Student: The target is a MarR family transcriptional regulator from Leptospira: MKRKAKKGDALLELLKVFLENPGLSFSRRVLQKRIRKTVRTTNYNLNRLVKSGIIRREGSILYTLSERYYLKFVHNGGKRI

The starting nanobody, numbered sequentially along its chain, is: QVQLVESGGGLVQAGGSLRLSCGASGTSSSFSVMGWYRQASGKQRELVASIYRYGKTDYADSVKGRFTISRDNAKNTVYLQMNSLKPEDTAVYYCKARGADVDSPADYWGQGTQVTVSS

Predicted starting complex, target first:
């Protein structure tokens, strides 16, 4: 392993998952598996993304890209790169 | 468990309009995409229109400008407004929906509703 995980990397990796899959919903367990981080690191960064309004909870166990964020920054107002 | 039920089909004169509806019954999660396919007698099923959770739409070239897809996420319902209907639009129209939960992917299909456009 050339590089160990950091908090900054986890936030960016989560963001990529949501932006590449608009309209899909993910459990914390699936997200943790995809970004290959601990439960603690995954939860910490998910909470940051929820607080910032980039993602929202869907029901009790799923997360999805916020419709407000998608419409404002991805679909209507800007370039995704 | 999840059932898609289409309504609004029927017989209509060329140039007329119909509005199709498709509602999901049962306790279902949200859908990432909902849409309409059609199959004319002796032909393959083809996409007519689809709409994503956040409003992006795709249309077959043959229906652009005449058909409008919309959805009501709170009701898990998708609609197809069909204007300026032509005999070539005659087909069975099927509703399709795909579940949003990536860990439980599923495609659901309705039973179909007949649309017949007479000249």
């Amino acid at each position: 392993m050339k590089r160990k995980a950091k908090k900054g990397d986890a936030l960016l990796e989560l963001l990529k998952v949501f932006l590449e899959n608009p309209g899909l919903s993910f459990s914390r367990r699936v997200l943790q598996k995809r970004i290959r981080k601990t439960v603690r690191t995954t939860n910490y960064n998910l909470n940051r993304l929820v607080k910032s309004g980039i993602i929202r909870r869907e029901g009790s166990i799923l997360y999805t890209l916020s419709e407000r964020y998608y419409l404002k920054f991805v679909h209507n107002g800007g370039k995704r790169i | 468990q999840v059932q898609l039920v289409e309504s609004g089909g029927g017989l209509v004169q060329a140039g007329g309009s119909l509005r199709l509806s498709c509602g999901a019954s049962g306790t279902s999660s949200s859908f990432s995409v909902m849409g309409w396919y059609r199959q004319a007698s002796g032909k393959q099923r083809e996409l007519v229109a689809s709409i994503y959770r956040y409003g992006k739409t795709d249309y077959a070239d043959s229906v652009k400008g005449r058909f409008t897809i919309s959805r009501d996420n709170a009701k898990n319902t998708v609609y197809l407004q069909m204007n300026s209907l032509k005999p070539e639009d005659t087909a069975v129209y099927y509703c399709k929906a795909r579940g949003a939960d990536v860990d439980s992917p599923a495609d659901y299909w309705g039973q179909g509703t007949q649309v017949t456009v007479s000249s």

Tutor: All the structures and binding outcomes we discuss are computed predictions rather than measurements.

Student: What happens on changing the binder's lysine 56 to arginine, in CDR2?

Tutor: Expected affinity is about the same. Both side chains are positive and neither holds a steady target contact. The starting design remains our template, the best so far.

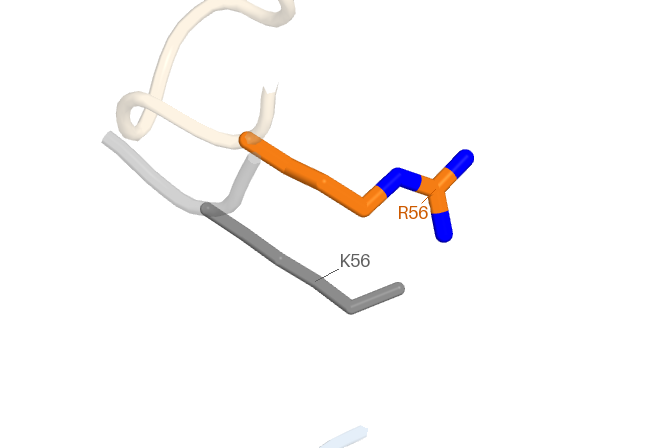
Lysine 56 to arginine, with no target residue close enough to draw; close-ups show old side chains gray, new ones orange and target residues blue. These views use one predicted model apiece and draw its polar contacts as dashes; the text counts only contacts that most of the models share.

Student: And alanine 106 to glycine, in CDR3?

Tutor: That is expected to reduce affinity, so the template stands. Ala106 has no steady target contact, yet the candidate cannot be placed reliably. Glycine may make the loop too flexible.

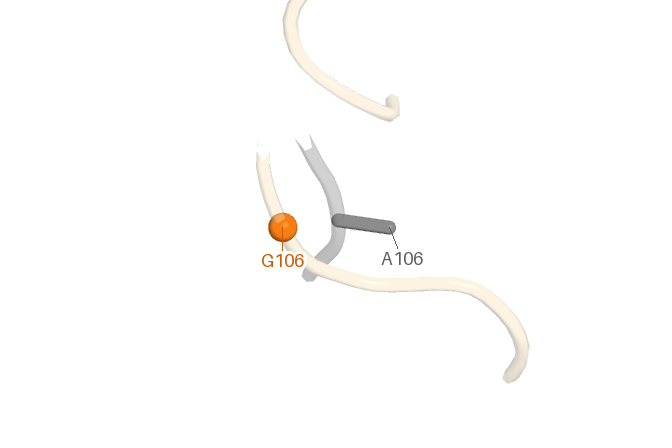
Alanine 106 to glycine, overlaid on the template's pose, with no target residue within drawing range.

Student: What about serine 30 to aspartate, in CDR1, with aspartate 101 to glutamate, in CDR3?

Tutor: This candidate is less likely to bind, by the model, and is dropped. In the template, Ser30 hydrogen-bonds to the target's Glu58 and Asp101 rests against its Leu62. The new pose is uncertain. Asp30 could repel Glu58, but the replacements aren't tested separately.

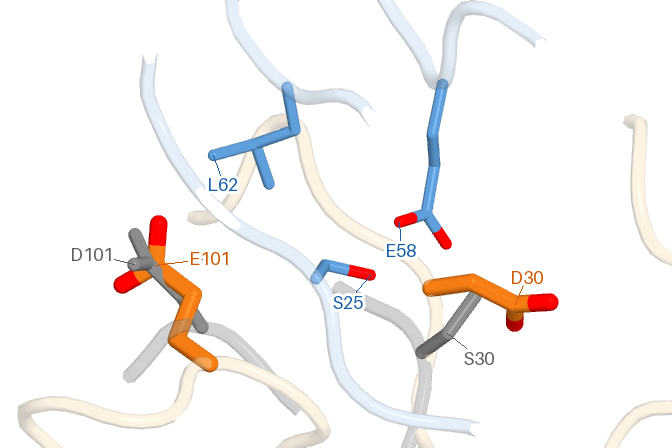
Serine 30 to aspartate and aspartate 101 to glutamate, beside target Ser25, Glu58 and Leu62.

Student: Serine 32 to leucine, in CDR1, with valine 102 to leucine, in CDR3?

Tutor: Expected affinity falls, and neither is kept. Ser32 only grazes the target's Gly23 and Leu24, while Val102 packs against its Leu24 and Phe26 and forms a backbone-to-backbone hydrogen bond with its Ser25. No dependable pose emerges; either larger side chain might crowd this patch.

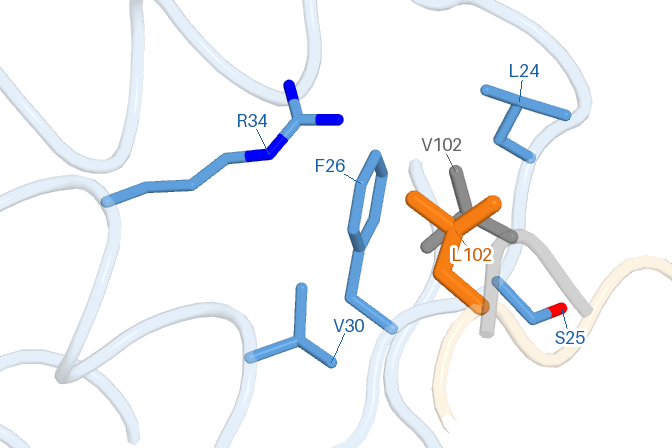
Valine 102 to leucine, near target Leu24, Ser25, Phe26, Val30 and Arg34.

Student: Serine 30 to glycine, with lysine 56 to arginine?

Tutor: The pair is expected to enhance affinity and enters the template. Gly30 hydrogen-bonds to the target's Glu58 through its backbone. The binder's Arg53 gains a hydrogen bond to target Ser25 and packing against Glu67, although the binder's Asp103 leaves target Val30. Since Arg56 alone changes little, glycine probably matters more, perhaps by letting the backbone approach Glu58.

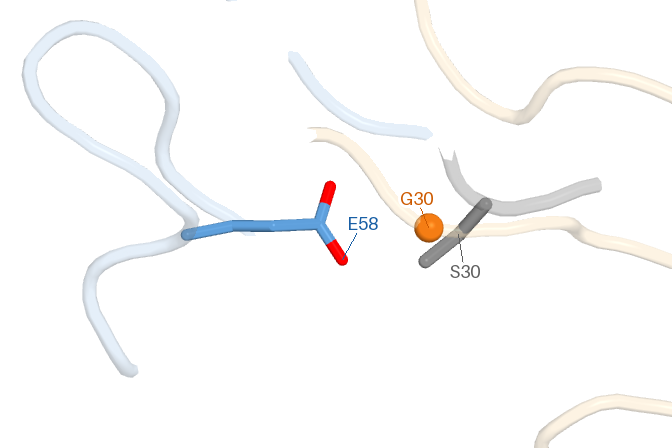
Serine 30 to glycine, beside target Glu58.

Student: Glycine 30 to isoleucine, with tyrosine 52 to phenylalanine, in CDR2?

Tutor: By the model, this is far less likely to bind, and the template stays. The pose is unreliable. Bulky isoleucine could disrupt the backbone bond to the target's Glu58. Tyr52 has no steady target contact, but losing its hydroxyl may also matter.

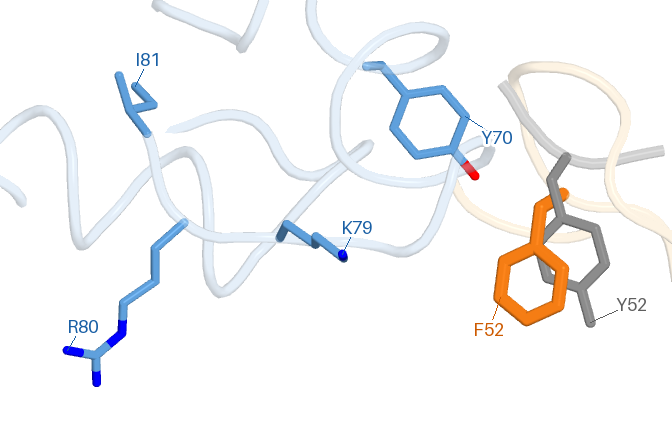
Tyrosine 52 to phenylalanine, with target Tyr70, Lys79, Arg80 and Ile81.

Student: Aspartate 101 to alanine?

Tutor: This candidate is more likely to bind, by the model, and becomes the template. Both residues lie against the target's Leu62, and a methyl group plausibly suits that nonpolar neighbor better than a charge. The gain comes despite the binder's Arg53 losing contact with target Thr64 and Glu67.

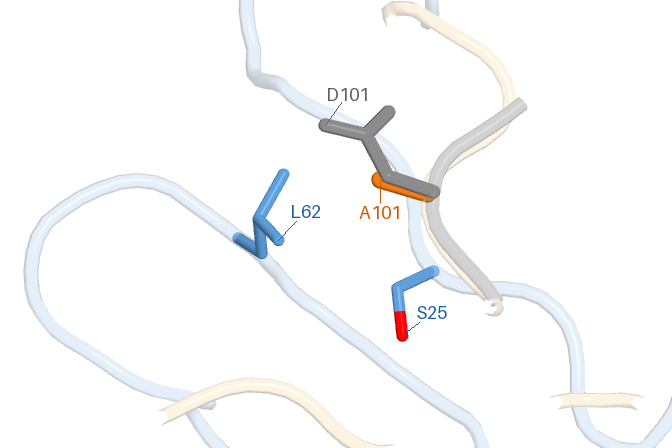
Aspartate 101 to alanine, beside target Ser25 and Leu62.

Student: Serine 29 to phenylalanine, in CDR1?

Tutor: It is expected to reduce affinity, so serine stays. Ser29 packs against the target's Glu58, whereas the ring only brushes Glu58 and Leu62. The binder's Val102 also loses target Leu24. These losses may outweigh the hydrogen bonds gained by its Arg53 and Tyr54.

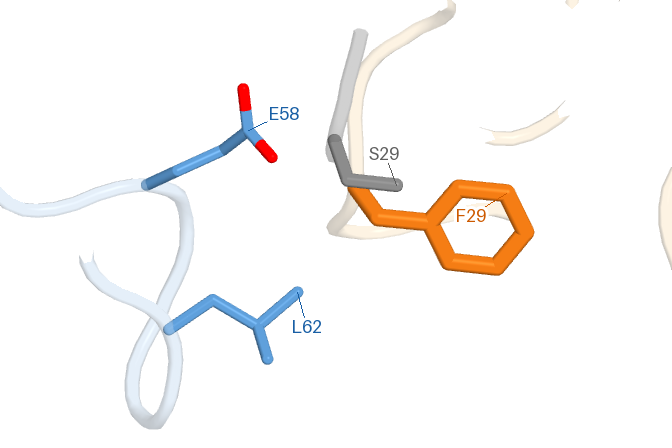
Serine 29 to phenylalanine, near target Glu58 and Leu62.

Student: Serine 32 to asparagine, with serine 104 to aspartate, in CDR3?

Tutor: Expected affinity drops, and the template holds. Asn32 sits more closely against the target's Gly23 and Leu24, but the binder's Ser29 loses target Glu58. Position 104 makes no steady contact either way. The contacts don't show which replacement is responsible.

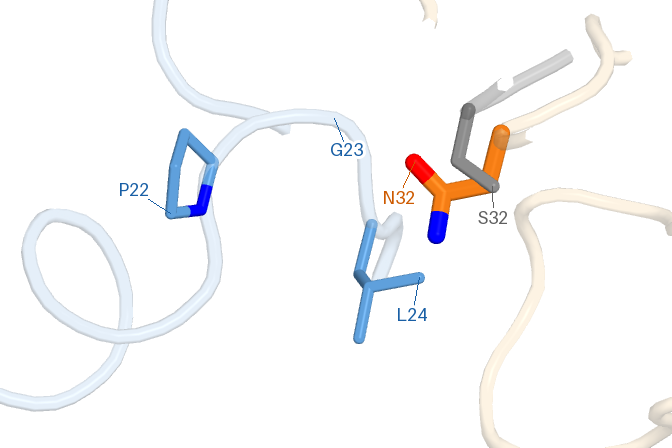
Serine 32 to asparagine, beside target Pro22, Gly23 and Leu24.

Student: Valine 102 to asparagine?

Tutor: That is expected to reduce affinity sharply, so valine stays. Asn102 retains the packing against the target's Leu24 and Phe26 and the backbone bond to its Ser25. The likely cost is chemical: a polar amide gives up water to sit against greasy side chains that offer no hydrogen bonds in return.

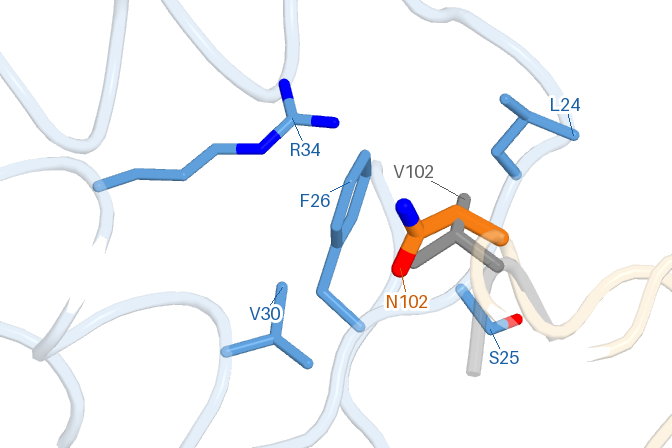
Valine 102 to asparagine, near target Leu24, Ser25, Phe26, Val30 and Arg34.

Student: Serine 29 to phenylalanine, with serine 32 to asparagine?

Tutor: The model makes this less likely to bind, and it is set aside. Asn32 packs against the target's Gly23 and Leu24, but Phe29, already unfavorable alone, only skims its Glu58 and Leu62. The binder's Tyr54 gains contacts, while its framework Asn73 loses a hydrogen bond to target Glu67.

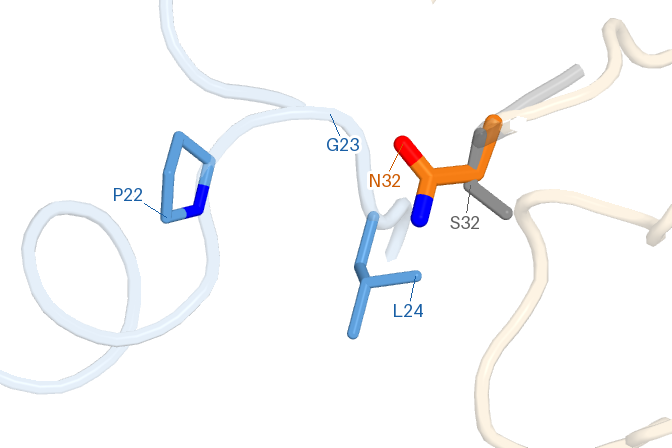
Serine 32 to asparagine, with target Pro22, Gly23 and Leu24.

Student: Tyrosine 54 to phenylalanine, in CDR2, with alanine 101 to threonine?

Tutor: Together they are expected to reduce affinity greatly, and neither is kept. Phe54 keeps tyrosine's packing against the target's Pro22 and Tyr70 and adds its Gly23, Leu65 and Glu67. Thr101, however, makes only glancing contact with target Leu62 and Ser25. Either replacement could be costly, and a wider footprint evidently guarantees nothing.

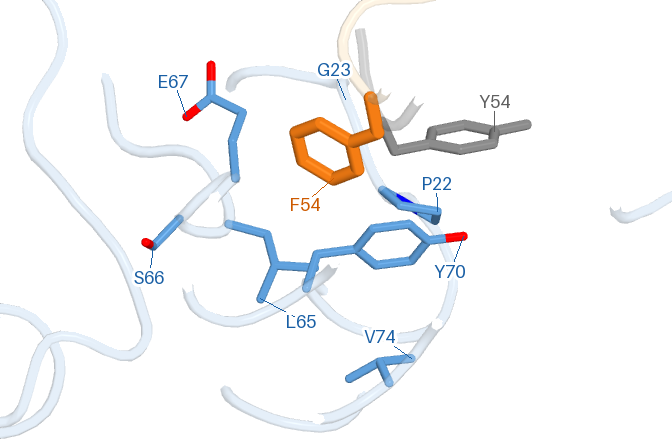
Tyrosine 54 to phenylalanine, among target residues including Pro22, Gly23, Leu65, Glu67 and Tyr70.

Student: Alanine 101 to threonine, with valine 102 to methionine?

Tutor: This is much less likely to bind, by the model, so the template is unchanged. No trustworthy pose emerges. Both replacements add bulk where the loop meets the target's Leu62, Leu24 and Phe26, possibly disturbing the backbone pairing with its Ser25.

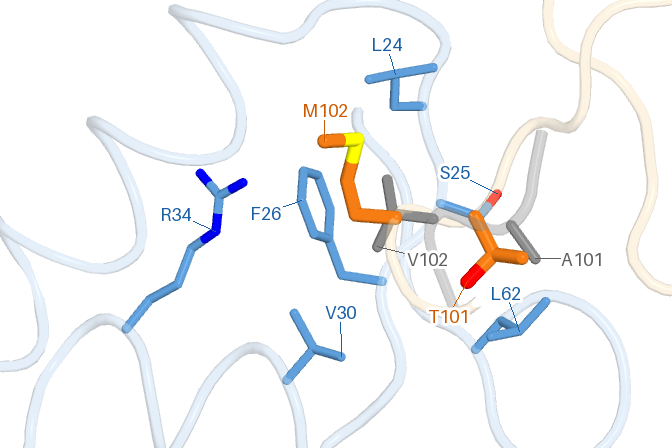
Alanine 101 to threonine and valine 102 to methionine, near target Leu24, Ser25, Phe26 and Leu62.

Student: Tyrosine 54 to histidine, with arginine 56 to lysine?

Tutor: These are expected to enhance affinity, and both join the template. His54 preserves the packing against the target's Pro22 and Tyr70, and the binder's Arg53 regains its hydrogen bond to target Thr64. Lys56 gives up only a faint touch on target Val74. As swapping position 56 alone makes little difference, the smaller ring's fit is the likelier cause.

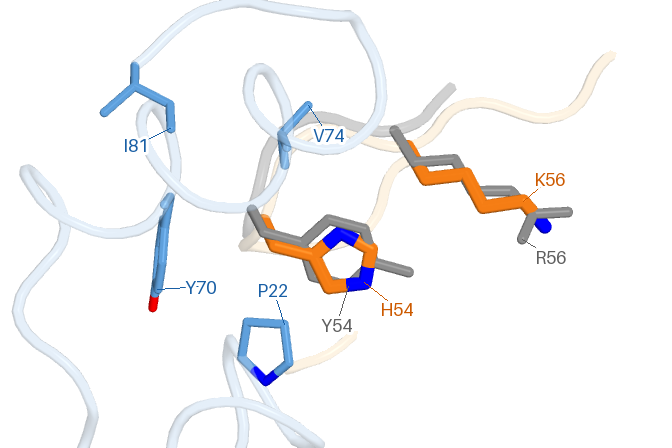
Tyrosine 54 to histidine and arginine 56 to lysine, with target Pro22, Tyr70, Val74 and Ile81.

Student: Serine 29 to phenylalanine, with histidine 54 to tyrosine?

Tutor: Expected affinity declines, so the template stays. Phe29 packs against the target's Glu58, as serine does. Tyr54 adds target Gly23, Glu67 and a hydrogen bond to the Leu65 backbone, but the binder's Arg53 loses target Ser25 and its Val102 loses target Leu24. The larger rings may shift the binder away from those contacts.

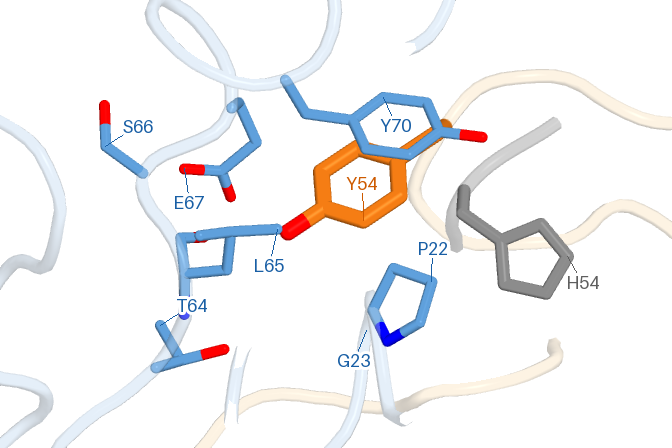
Histidine 54 to tyrosine, among target residues including Pro22, Gly23, Leu65, Glu67 and Tyr70.

Student: Serine 29 to phenylalanine, with lysine 56 to arginine?

Tutor: This is about as likely to bind, by the model, and the template is retained. Position 29 still packs against the target's Glu58, and position 56 has no steady partner. Phe29 thus seems tolerable alongside His54, which points to tyrosine in the previous candidate's decline.

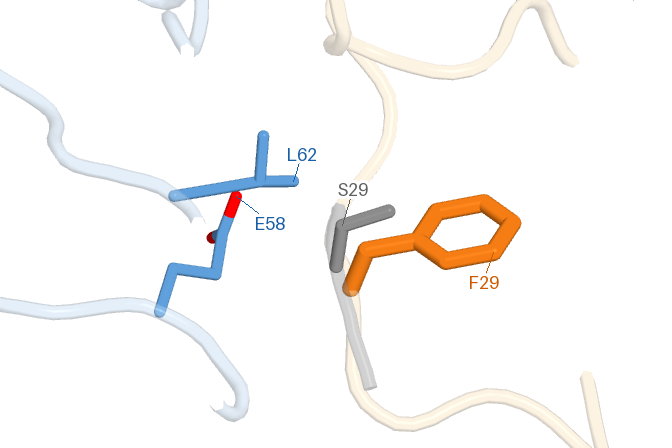
Serine 29 to phenylalanine, beside target Glu58 and Leu62.

Student: Serine 29 to asparagine, with serine 32 to tyrosine?

Tutor: The candidate is more likely to bind, by the model, and becomes the template. Asn29 moves from the target's Glu58 to its Leu62, and Tyr32 lies against its Gly23 and Leu24, which serine hardly reaches. The binder's Arg53 loses its bond to target Thr64. A broad ring may cover this loop well, though neither replacement can be credited alone.

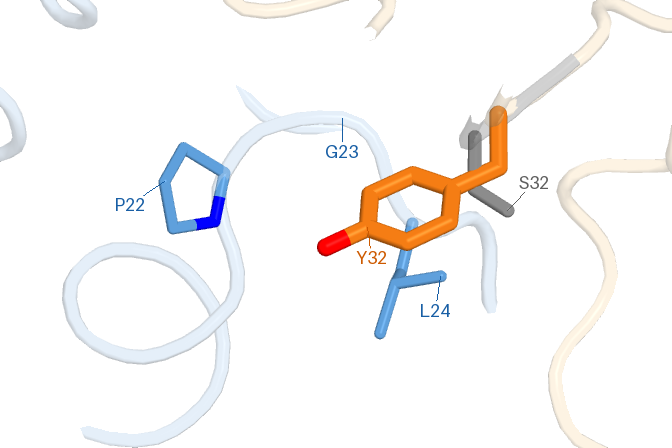
Serine 32 to tyrosine, beside target Pro22, Gly23 and Leu24.

Student: Asparagine 29 to phenylalanine, with histidine 54 to tyrosine?

Tutor: The pair is expected to reduce affinity and isn't adopted. Phe29 gives up the target's Leu62 and scarcely reaches its Glu58. Tyr54 again adds target Gly23, Glu67 and the Leu65 backbone bond, but loses Val74, while the binder's Asn73 stops packing against Glu67. The lost packing may outweigh the additions.

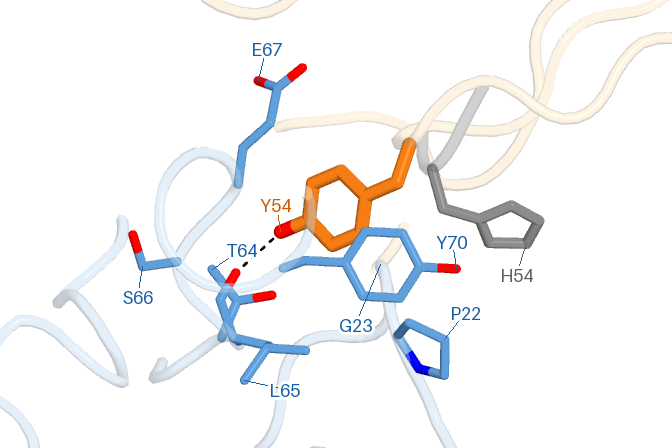
Histidine 54 to tyrosine, with target residues including Pro22, Gly23, Leu65, Glu67 and Tyr70.

Student: Which design is best overall?

Tutor: The current template, which differs from the start by Asn29, Gly30, Tyr32, His54 and Ala101. It is far more likely to bind, by the model, and its interface is confidently predicted: QVQLVESGGGLVQAGGSLRLSCGASGTSNGFYVMGWYRQASGKQRELVASIYRHGKTDYADSVKGRFTISRDNAKNTVYLQMNSLKPEDTAVYYCKARGAAVDSPADYWGQGTQVTVSS

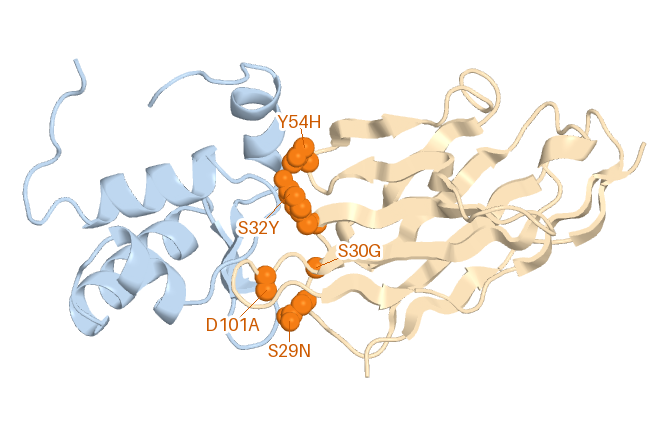
The final complex, with the target pale blue, the binder pale orange and side chains that differ from the start as orange spheres.

Student: So what does this target want from a binder?

Tutor: In CDR3, the predictions favor a compact, nonpolar stretch. Ala100 and Val102 pair their backbones with the target's Ser25, Val102 covers its Leu24 and Phe26, and Ala101 meets its Leu62.

In CDR1, they favor Gly30, bonding through its backbone to the target's Glu58, and the combination of Asn29 against its Leu62 with Tyr32 over its Gly23 and Leu24.

In CDR2, they favor the small ring of His54 against the target's Pro22, Tyr70 and Val74. The binder's Arg53 forms a salt bridge with target Glu58 and hydrogen-bonds to Gly23 and Ser25, while its framework Asn73 bonds to target Glu67, though neither position is varied. Lysine and arginine serve similarly at binder position 56.

The predictions argue against asparagine at binder position 102, an acid at 101 and glycine at 106, and phenylalanine at 29 brings no gain. Larger side chains at 30, 101 and 102 also look risky, although that evidence comes from paired replacements.